The target is YwiB, from Bacilli: MDVKEKKKVAKIKLVTVIRHPDQENETFELWVEGSLFRKQDHTYLTFEEVQENGSVRTTVRMGEEEALILRGGSIKMRLPFILNEKQPGSYDGGYGSLAVTVHTHTLQFEHNEDRGRFIVDYDLLTGDQLVGEYNLEFTYTEEKQ

The starting antibody Fv, with VH and VL each numbered sequentially, is: VH: QVQLQESGPGLVKPSETLSLTCTVSGFSISSGYWHWVRQAPGKGLEWLGVIMQKIGKLYNTPFTSRLTISVDTSKNQFSLKLSSVTAADTAVYYCARTDDRALEHWGQGTLVTVSS VL: EIVLTQSPDFQSVTPKEKVTITCRASQSVSSYLHWYQQKPDQSPKLLIKHASTLVSGIPSRFSGSGSGTDFTLTINSLEAEDAATYYCQQSQLLRFTFGQGTKLEIK

Folding the sequences together gives this model.
Amino acid sequence: MDVKEKKKVAKIKLVTVIRHPDQENETFELWVEGSLFRKQDHTYLTFEEVQENGSVRTTVRMGEEEALILRGGSIKMRLPFILNEKQPGSYDGGYGSLAVTVHTHTLQFEHNEDRGRFIVDYDLLTGDQLVGEYNLEFTYTEEKQ
Amino acid sequence: QVQLQESGPGLVKPSETLSLTCTVSGFSISSGYWHWVRQAPGKGLEWLGVIMQKIGKLYNTPFTSRLTISVDTSKNQFSLKLSSVTAADTAVYYCARTDDRALEHWGQGTLVTVSS
Amino acid sequence: EIVLTQSPDFQSVTPKEKVTITCRASQSVSSYLHWYQQKPDQSPKLLIKHASTLVSGIPSRFSGSGSGTDFTLTINSLEAEDAATYYCQQSQLLRFTFGQGTKLEIK
């Protein structure tokens, strides 16, 4: 790490919407305690989830033009976001690798004092087939220390 | 134990939609990866597609325009719809679940015949 | 797409003999190759997962080996109930594929 930065405890809400043209959208909410920190002009969220197959650690590098979501543990995922561009990514949920293309449509990030909001709207493709259409909304608040 | 059972009409007319349901017991469908596989008479196994809860859907390339896989979590069921069927779609249809990257759990299969 | 080619397509075998079935992948599948047995009018049954891991409840006469592109299923002392069709399947890519099958018959 080139710059030392103190992690702050944060309460995080993640709303995931998966859009389906032939059925109702799937919506998932996650409330979790995690960490917020800055490194080299980037703002990060980290948190852990316990799932059926073990724990998953998520790191989100938030931004307005570029962003990144990494997940590791029982699920491995790398989703790079560049506004209005397609980027190569990967997913391995323990049942096979999937090389994906991440096509980002919306990327919004605001951080004011002790709270923030990060929104990404994107498609995942494999080759020419659409895997899914996603909207993620992170909202977070730093806890008092 | 995990049990899967296919249900639906055994006879479908050409050009109509084949519709099947897989009922899951012994495991929650709300989290997991659920597959359809078929086998034409005298032929090998053909993977049709998967629905991955909280992730998305992936279909075998020849079926992308005709196949829909969906989930009903309240009934612990997932379904298959195959539109515009022909005699070539006559097959035994299996539902299956991935466990540890392999298809460990299979339904008993249901024969669907496409005929006038 | 990953194509799996099995050999042989058909084999007639005598009980107690050793049987070897091969599966070749068109590109590396690492160890994500699985073997299934299917008897007439039955669902496929998982025998071997991850190239070499014997599934609980499967007789020890079955074994698997290989990695990358070349894989082998072995039945060390064939029994009459082993007459079936055998399939390999890869899960290196989430778009799964099966081999064309190997039918074993008892003489």

Nothing here is measured in the lab: the structures and the effects on binding are all computational predictions.

The first design makes VH R101M in CDR-H3, where the arginine forms a salt bridge with target Asp92 and lies against target Gly94 and Tyr95. In this model, the mutation appears to leave the antibody worse at binding YwiB. No reliable pose emerges, but methionine is long and flexible without being charged, so the missing salt bridge is a likely cause.

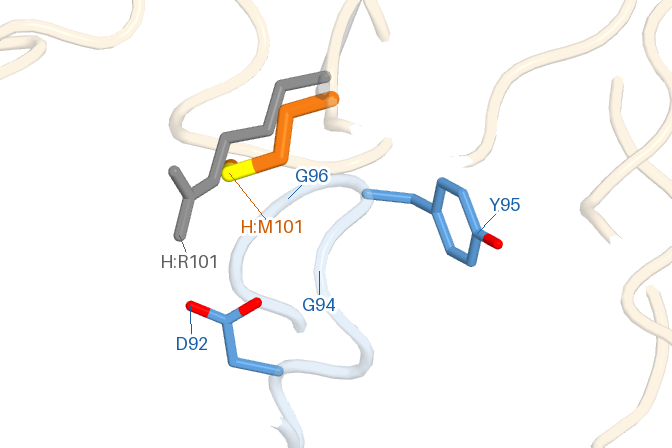
VH R101M near target Asp92, Gly94 and Tyr95, with the old side chain in gray, the new one in orange and the target's residues in blue. These views use one predicted model apiece and draw its polar contacts as dashes; the discussion ignores those that don't recur across predictions.

VH L58E changes a CDR-H2 leucine that grazes target Leu98, Thr126 and Gln129. When it is modeled, the complex is destabilized. The glutamate's contacts are uncertain, though a charge may be costly to shield from water beside the target's nonpolar Leu98.

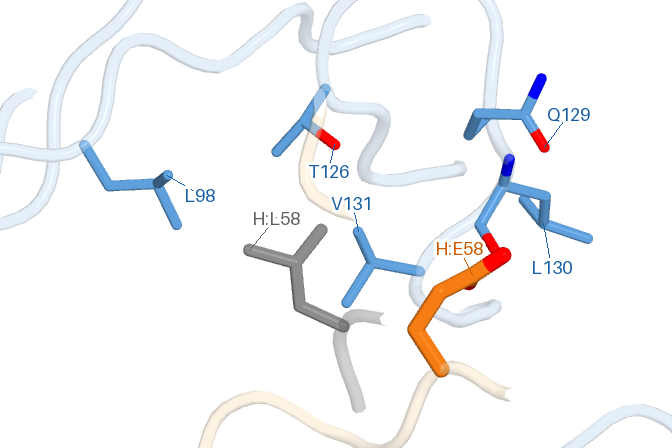
VH L58E beside target Leu98, Thr126 and Gln129.

Next comes VH K57D + VL L93I + VL R95D. In CDR-H2, VH Lys57 makes a salt bridge with target Asp22 and a backbone hydrogen bond with target Val131. In CDR-L3, VL Leu93 brushes target Ser97, and VL Arg95 just reaches target Thr126 and Gln129. Introducing the three together is predicted to lower binding. There is no dependable pose and the mutations cannot be separated here, but putting an acid opposite target Asp22 could turn attraction into repulsion.

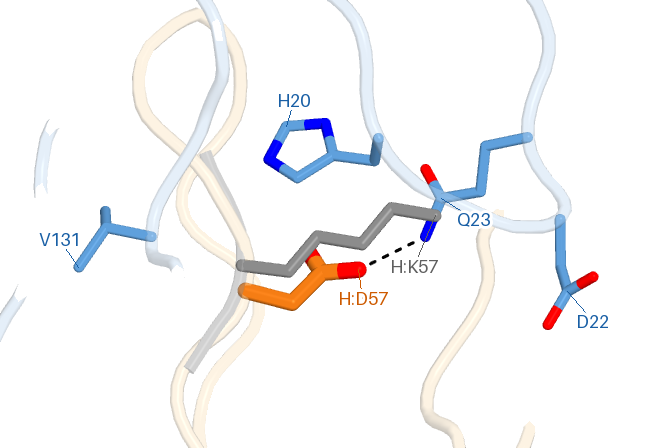
VH K57D with target His20, Asp22, Gln23 and Val131.

VH M52L replaces a CDR-H2 methionine in marginal contact with target Val131. The variant is predicted to bind less avidly than the parent, the best design so far and at this point still the starting one. Its placement is unresolved, and so faint a contact doesn't explain the loss.

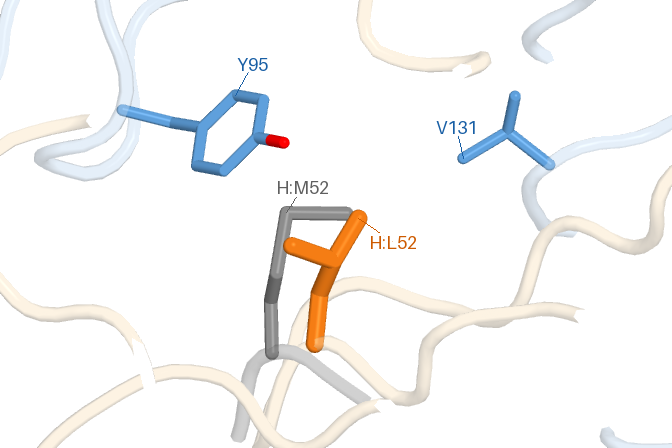
VH M52L near target Tyr95 and Val131.

In CDR-H1, VH Y33W alters a tyrosine that hydrogen-bonds to target Tyr91 and rests on target Tyr95. The variant shows poorer predicted binding. The model cannot settle on a pose, perhaps because tryptophan's double ring is too bulky beside the two target tyrosines.

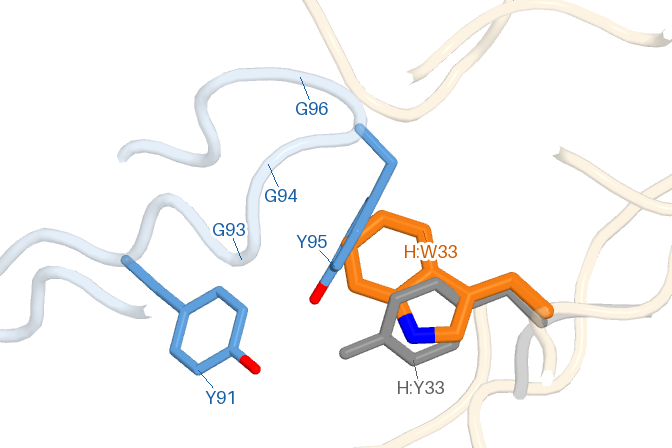
VH Y33W laid onto the parent's pose, with target Tyr91, Gly93 and Tyr95.

VH Y59D changes a CDR-H2 residue whose backbone hydrogen-bonds to target Gln129. In this model, it appears to weaken binding, and the bound arrangement is unclear. Aspartate has the same backbone atoms to offer, so that contact alone doesn't account for the result.

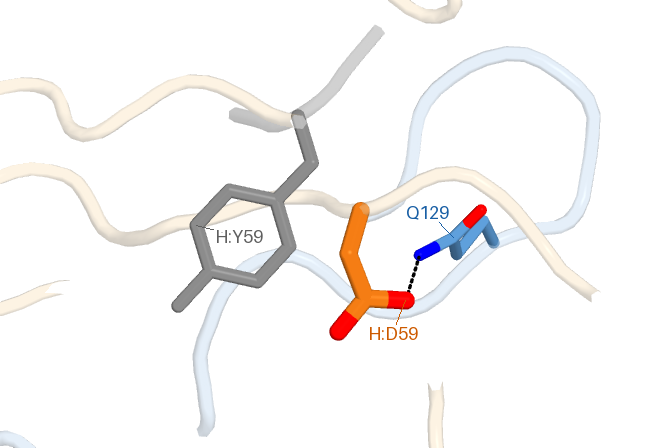
VH Y59D next to target Gln129.

VH Y33D puts a small acid in place of the tyrosine that meets target Tyr91 and Tyr95. When it is modeled, the complex is essentially unaffected, and the parent is kept. The aspartate still contacts target Tyr95 but makes no hydrogen bond to target Tyr91. That bond thus seems dispensable, which fits the idea that tryptophan's trouble is its size.

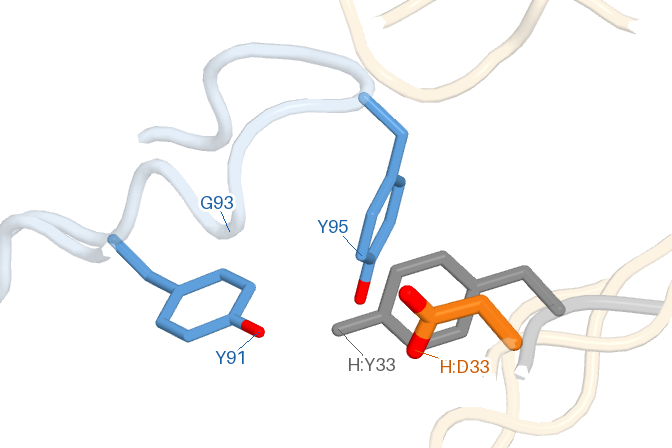
VH Y33D with target Tyr91, Gly93 and Tyr95.

VH I55W enlarges a CDR-H2 residue that sits against target Tyr91 and hydrogen-bonds through its backbone to target Tyr134. Introducing it is expected to lower binding sharply. No trustworthy pose results, but the site is plausibly too snug for an indole ring.

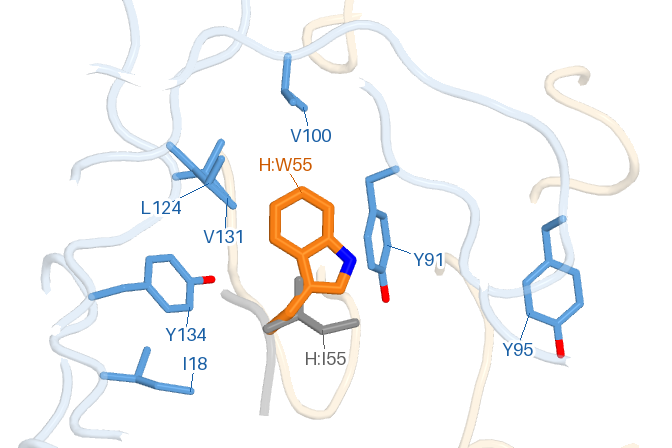
VH I55W among target Ile18, Tyr91, Tyr95, Val131 and Tyr134.

VH R101F swaps the arginine that pairs with target Asp92 for an aromatic ring. This variant is expected to bind less avidly than the parent, and its contacts cannot be assigned. Phenylalanine could in principle stack on target Tyr95, but apparently nothing it offers replaces the positive charge.

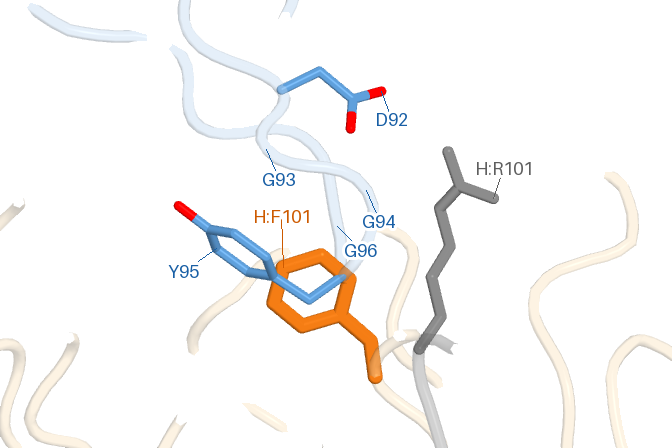
VH R101F laid onto the parent's pose, near target Asp92, Gly94 and Tyr95.

VH G56Y adds a side chain where CDR-H2 skims target Val131 and Tyr134. The variant shows much poorer computed binding, with no well-defined pose. Glycine may be needed because space is short, or because the loop bends in a way other residues resist.

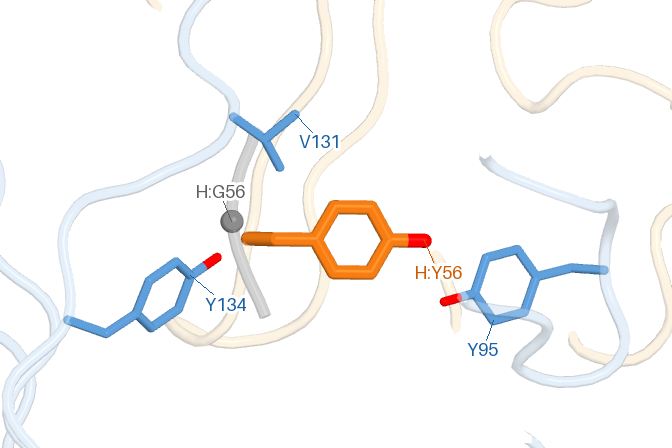
VH G56Y laid onto the parent's pose, with target Tyr95, Val131 and Tyr134.

VH R101V places a short, branched side chain where arginine contacts target Asp92, Gly94 and Tyr95. In this model, it appears to leave the antibody a poorer binder, without a clear docking geometry. Three differently shaped nonpolar replacements now agree, suggesting that arginine's charged, hydrogen-bonding tip is what matters.

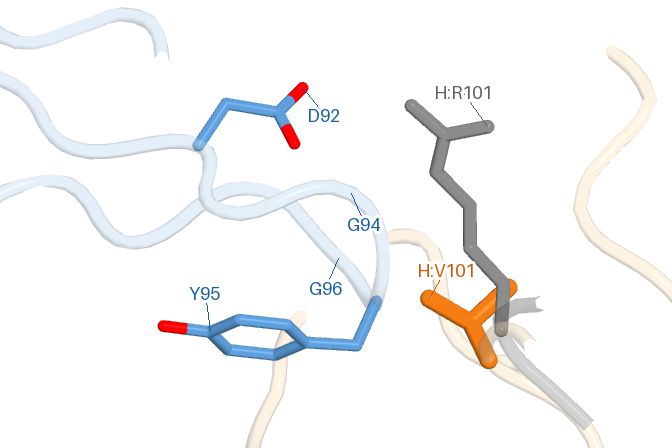
VH R101V laid onto the parent's pose, beside target Asp92, Gly94 and Tyr95.

VH I55V trims one carbon from the isoleucine that contacts target Tyr91 and Tyr134. When it is modeled, the complex is stabilized, and this design becomes the parent. Valine keeps both the packing against target Tyr91 and the backbone hydrogen bond to target Tyr134. No new contact explains the gain, but together with the tryptophan result it suggests a tight site that a smaller branched residue fits more easily.

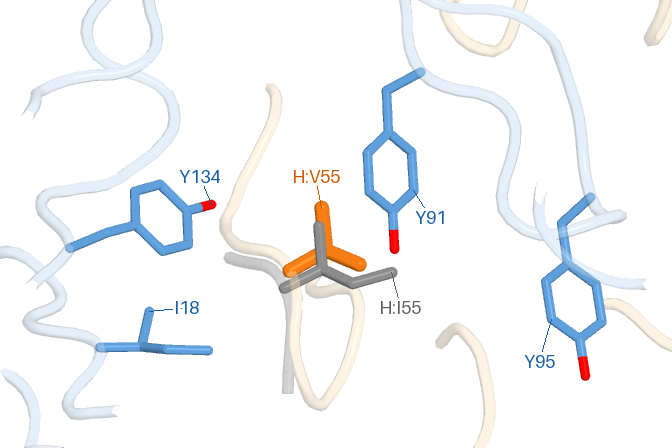
VH I55V among target Ile18, Tyr91, Tyr95 and Tyr134.

VL S91T adds a methyl group to a CDR-L3 serine on the fringe of target Tyr95 and Gly96. Introducing it is predicted to lower binding, so the serine stays. The threonine only grazes target Gly96, while VH Arg101 gains contact with that glycine and VH Leu58 loses the packing it has on target Leu98 in the parent. The extra bulk may nudge the neighboring loops out of place.

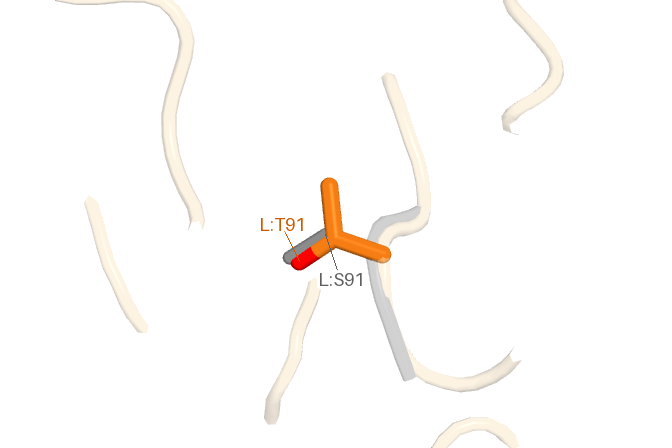
VL S91T, with no target residue near enough to be drawn.

VL L93I now appears on its own, at the leucine that lightly touches target Ser97. The variant is predicted to bind more avidly than the parent, and it is carried forward. Isoleucine touches target Ser97 just as lightly, but VH Met52 and VL Phe96 now press against target Tyr95. Meanwhile, packing is lost from VH Leu58, VH Arg101 and VL Leu94 to target Leu98, Tyr95 and Gly96, respectively. The benefit looks indirect, perhaps through the shape of CDR-L3, and the earlier triple mutant probably suffers from one or both charge reversals.

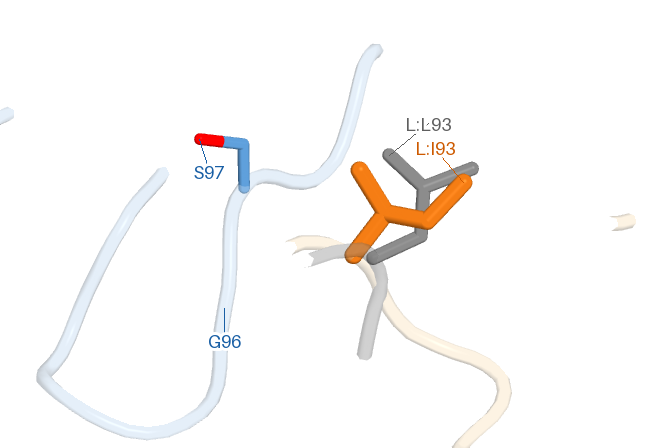
VL L93I beside target Gly96 and Ser97.

VH T98P changes a CDR-H3 threonine that, in this parent, only brushes target Gly94. The variant shows about the same predicted binding and is not kept. The proline and VH Arg101 gain packing on target Tyr95, while VH Met52, VL Leu94 and VL Phe96 lose theirs, and VL Leu94 picks up target Gly96. These exchanges may simply cancel.

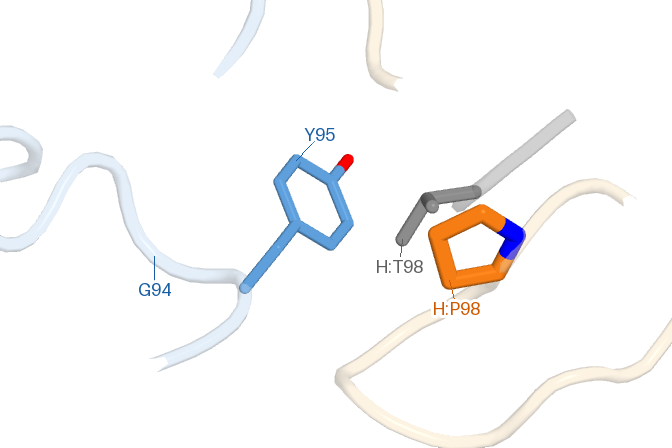
VH T98P near target Gly94 and Tyr95.

The next design combines VH Q53N + VL R95F + VL F96Y. In the parent, VH Gln53 of CDR-H2 just reaches target Glu26, VL Arg95 has no consistent partner on the target, and VL Phe96 leans on target Tyr95. In this model, the combination appears to leave the antibody better at binding, and it becomes the parent.

VL Phe95 now nestles against target Leu98 and Thr126, VL Tyr96 hydrogen-bonds to the backbone of target Tyr95, and VH Asn53 makes no lasting contact. Elsewhere, VH Leu58 returns to target Leu98, VH Thr98 gains packing on target Tyr95 as VH Met52 loses it, and VH Arg101 hydrogen-bonds to the backbone of target Gly94. A ring covering nonpolar surface and a hydroxyl finding a backbone partner are both plausible gains, though no single mutation can be credited.

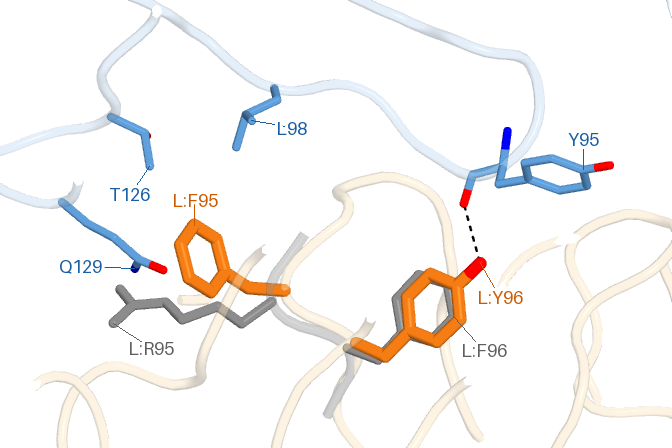
VL R95F + VL F96Y with target Tyr95, Leu98, Thr126 and Gln129.

VH T98P is tried on this new parent, where the threonine already rests against target Tyr95. When it is modeled here, the complex is stabilized, and the mutation is kept. Proline holds the same contact, so the contacts alone don't explain the gain. Its rigid ring may steady a loop that is now well placed, which could be why the same mutation is neutral in the earlier parent.

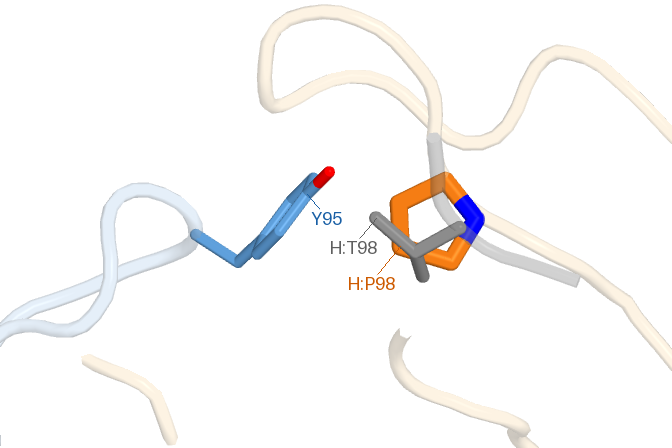
VH T98P against target Tyr95.

That design is the best overall and is predicted to bind far better than the start, with a confidently modeled interface. It carries VH Q53N + I55V + T98P and VL L93I + R95F + F96Y: VH: QVQLQESGPGLVKPSETLSLTCTVSGFSISSGYWHWVRQAPGKGLEWLGVIMNKVGKLYNTPFTSRLTISVDTSKNQFSLKLSSVTAADTAVYYCARPDDRALEHWGQGTLVTVSS VL: EIVLTQSPDFQSVTPKEKVTITCRASQSVSSYLHWYQQKPDQSPKLLIKHASTLVSGIPSRFSGSGSGTDFTLTINSLEAEDAATYYCQQSQILFYTFGQGTKLEIK

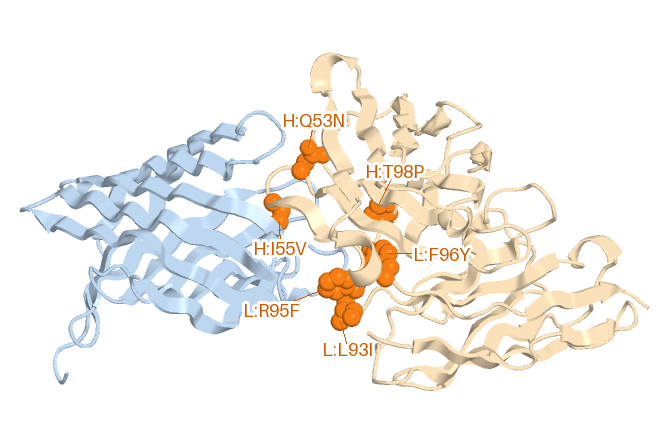
The whole final complex, with YwiB in pale blue, the antibody in pale orange and the side chains that differ from the start as orange spheres.

The predictions favor a binder that wraps the YwiB segment from Tyr91 to Leu98. Target Tyr95 is the hub, surrounded by VH Tyr33, VH Pro98, VH Arg101 and VL Tyr96. Arginine is preferred at VH 101, where it can pair with target Asp92, while the value of proline at VH 98 depends on its surroundings. VL Gln92 and Leu94 hold target Ser97 through backbone hydrogen bonds, with isoleucine favored between them. In the best combination, VL Phe95 joins VL Leu94 and VH Leu58 in giving target Leu98 a nonpolar cover.

In CDR-H2, the model favors a close fit: methionine at VH 52, a small branched residue at VH 55, glycine at VH 56, lysine at VH 57 facing target Asp22, and tyrosine at VH 59. It disfavors bulky rings at VH 55 and 56, tryptophan at VH 33, threonine at VL 91, nonpolar replacements at VH 101, and acids at VH 58 or 59. Reversing the charges at VH 57 and VL 95 together also looks best avoided.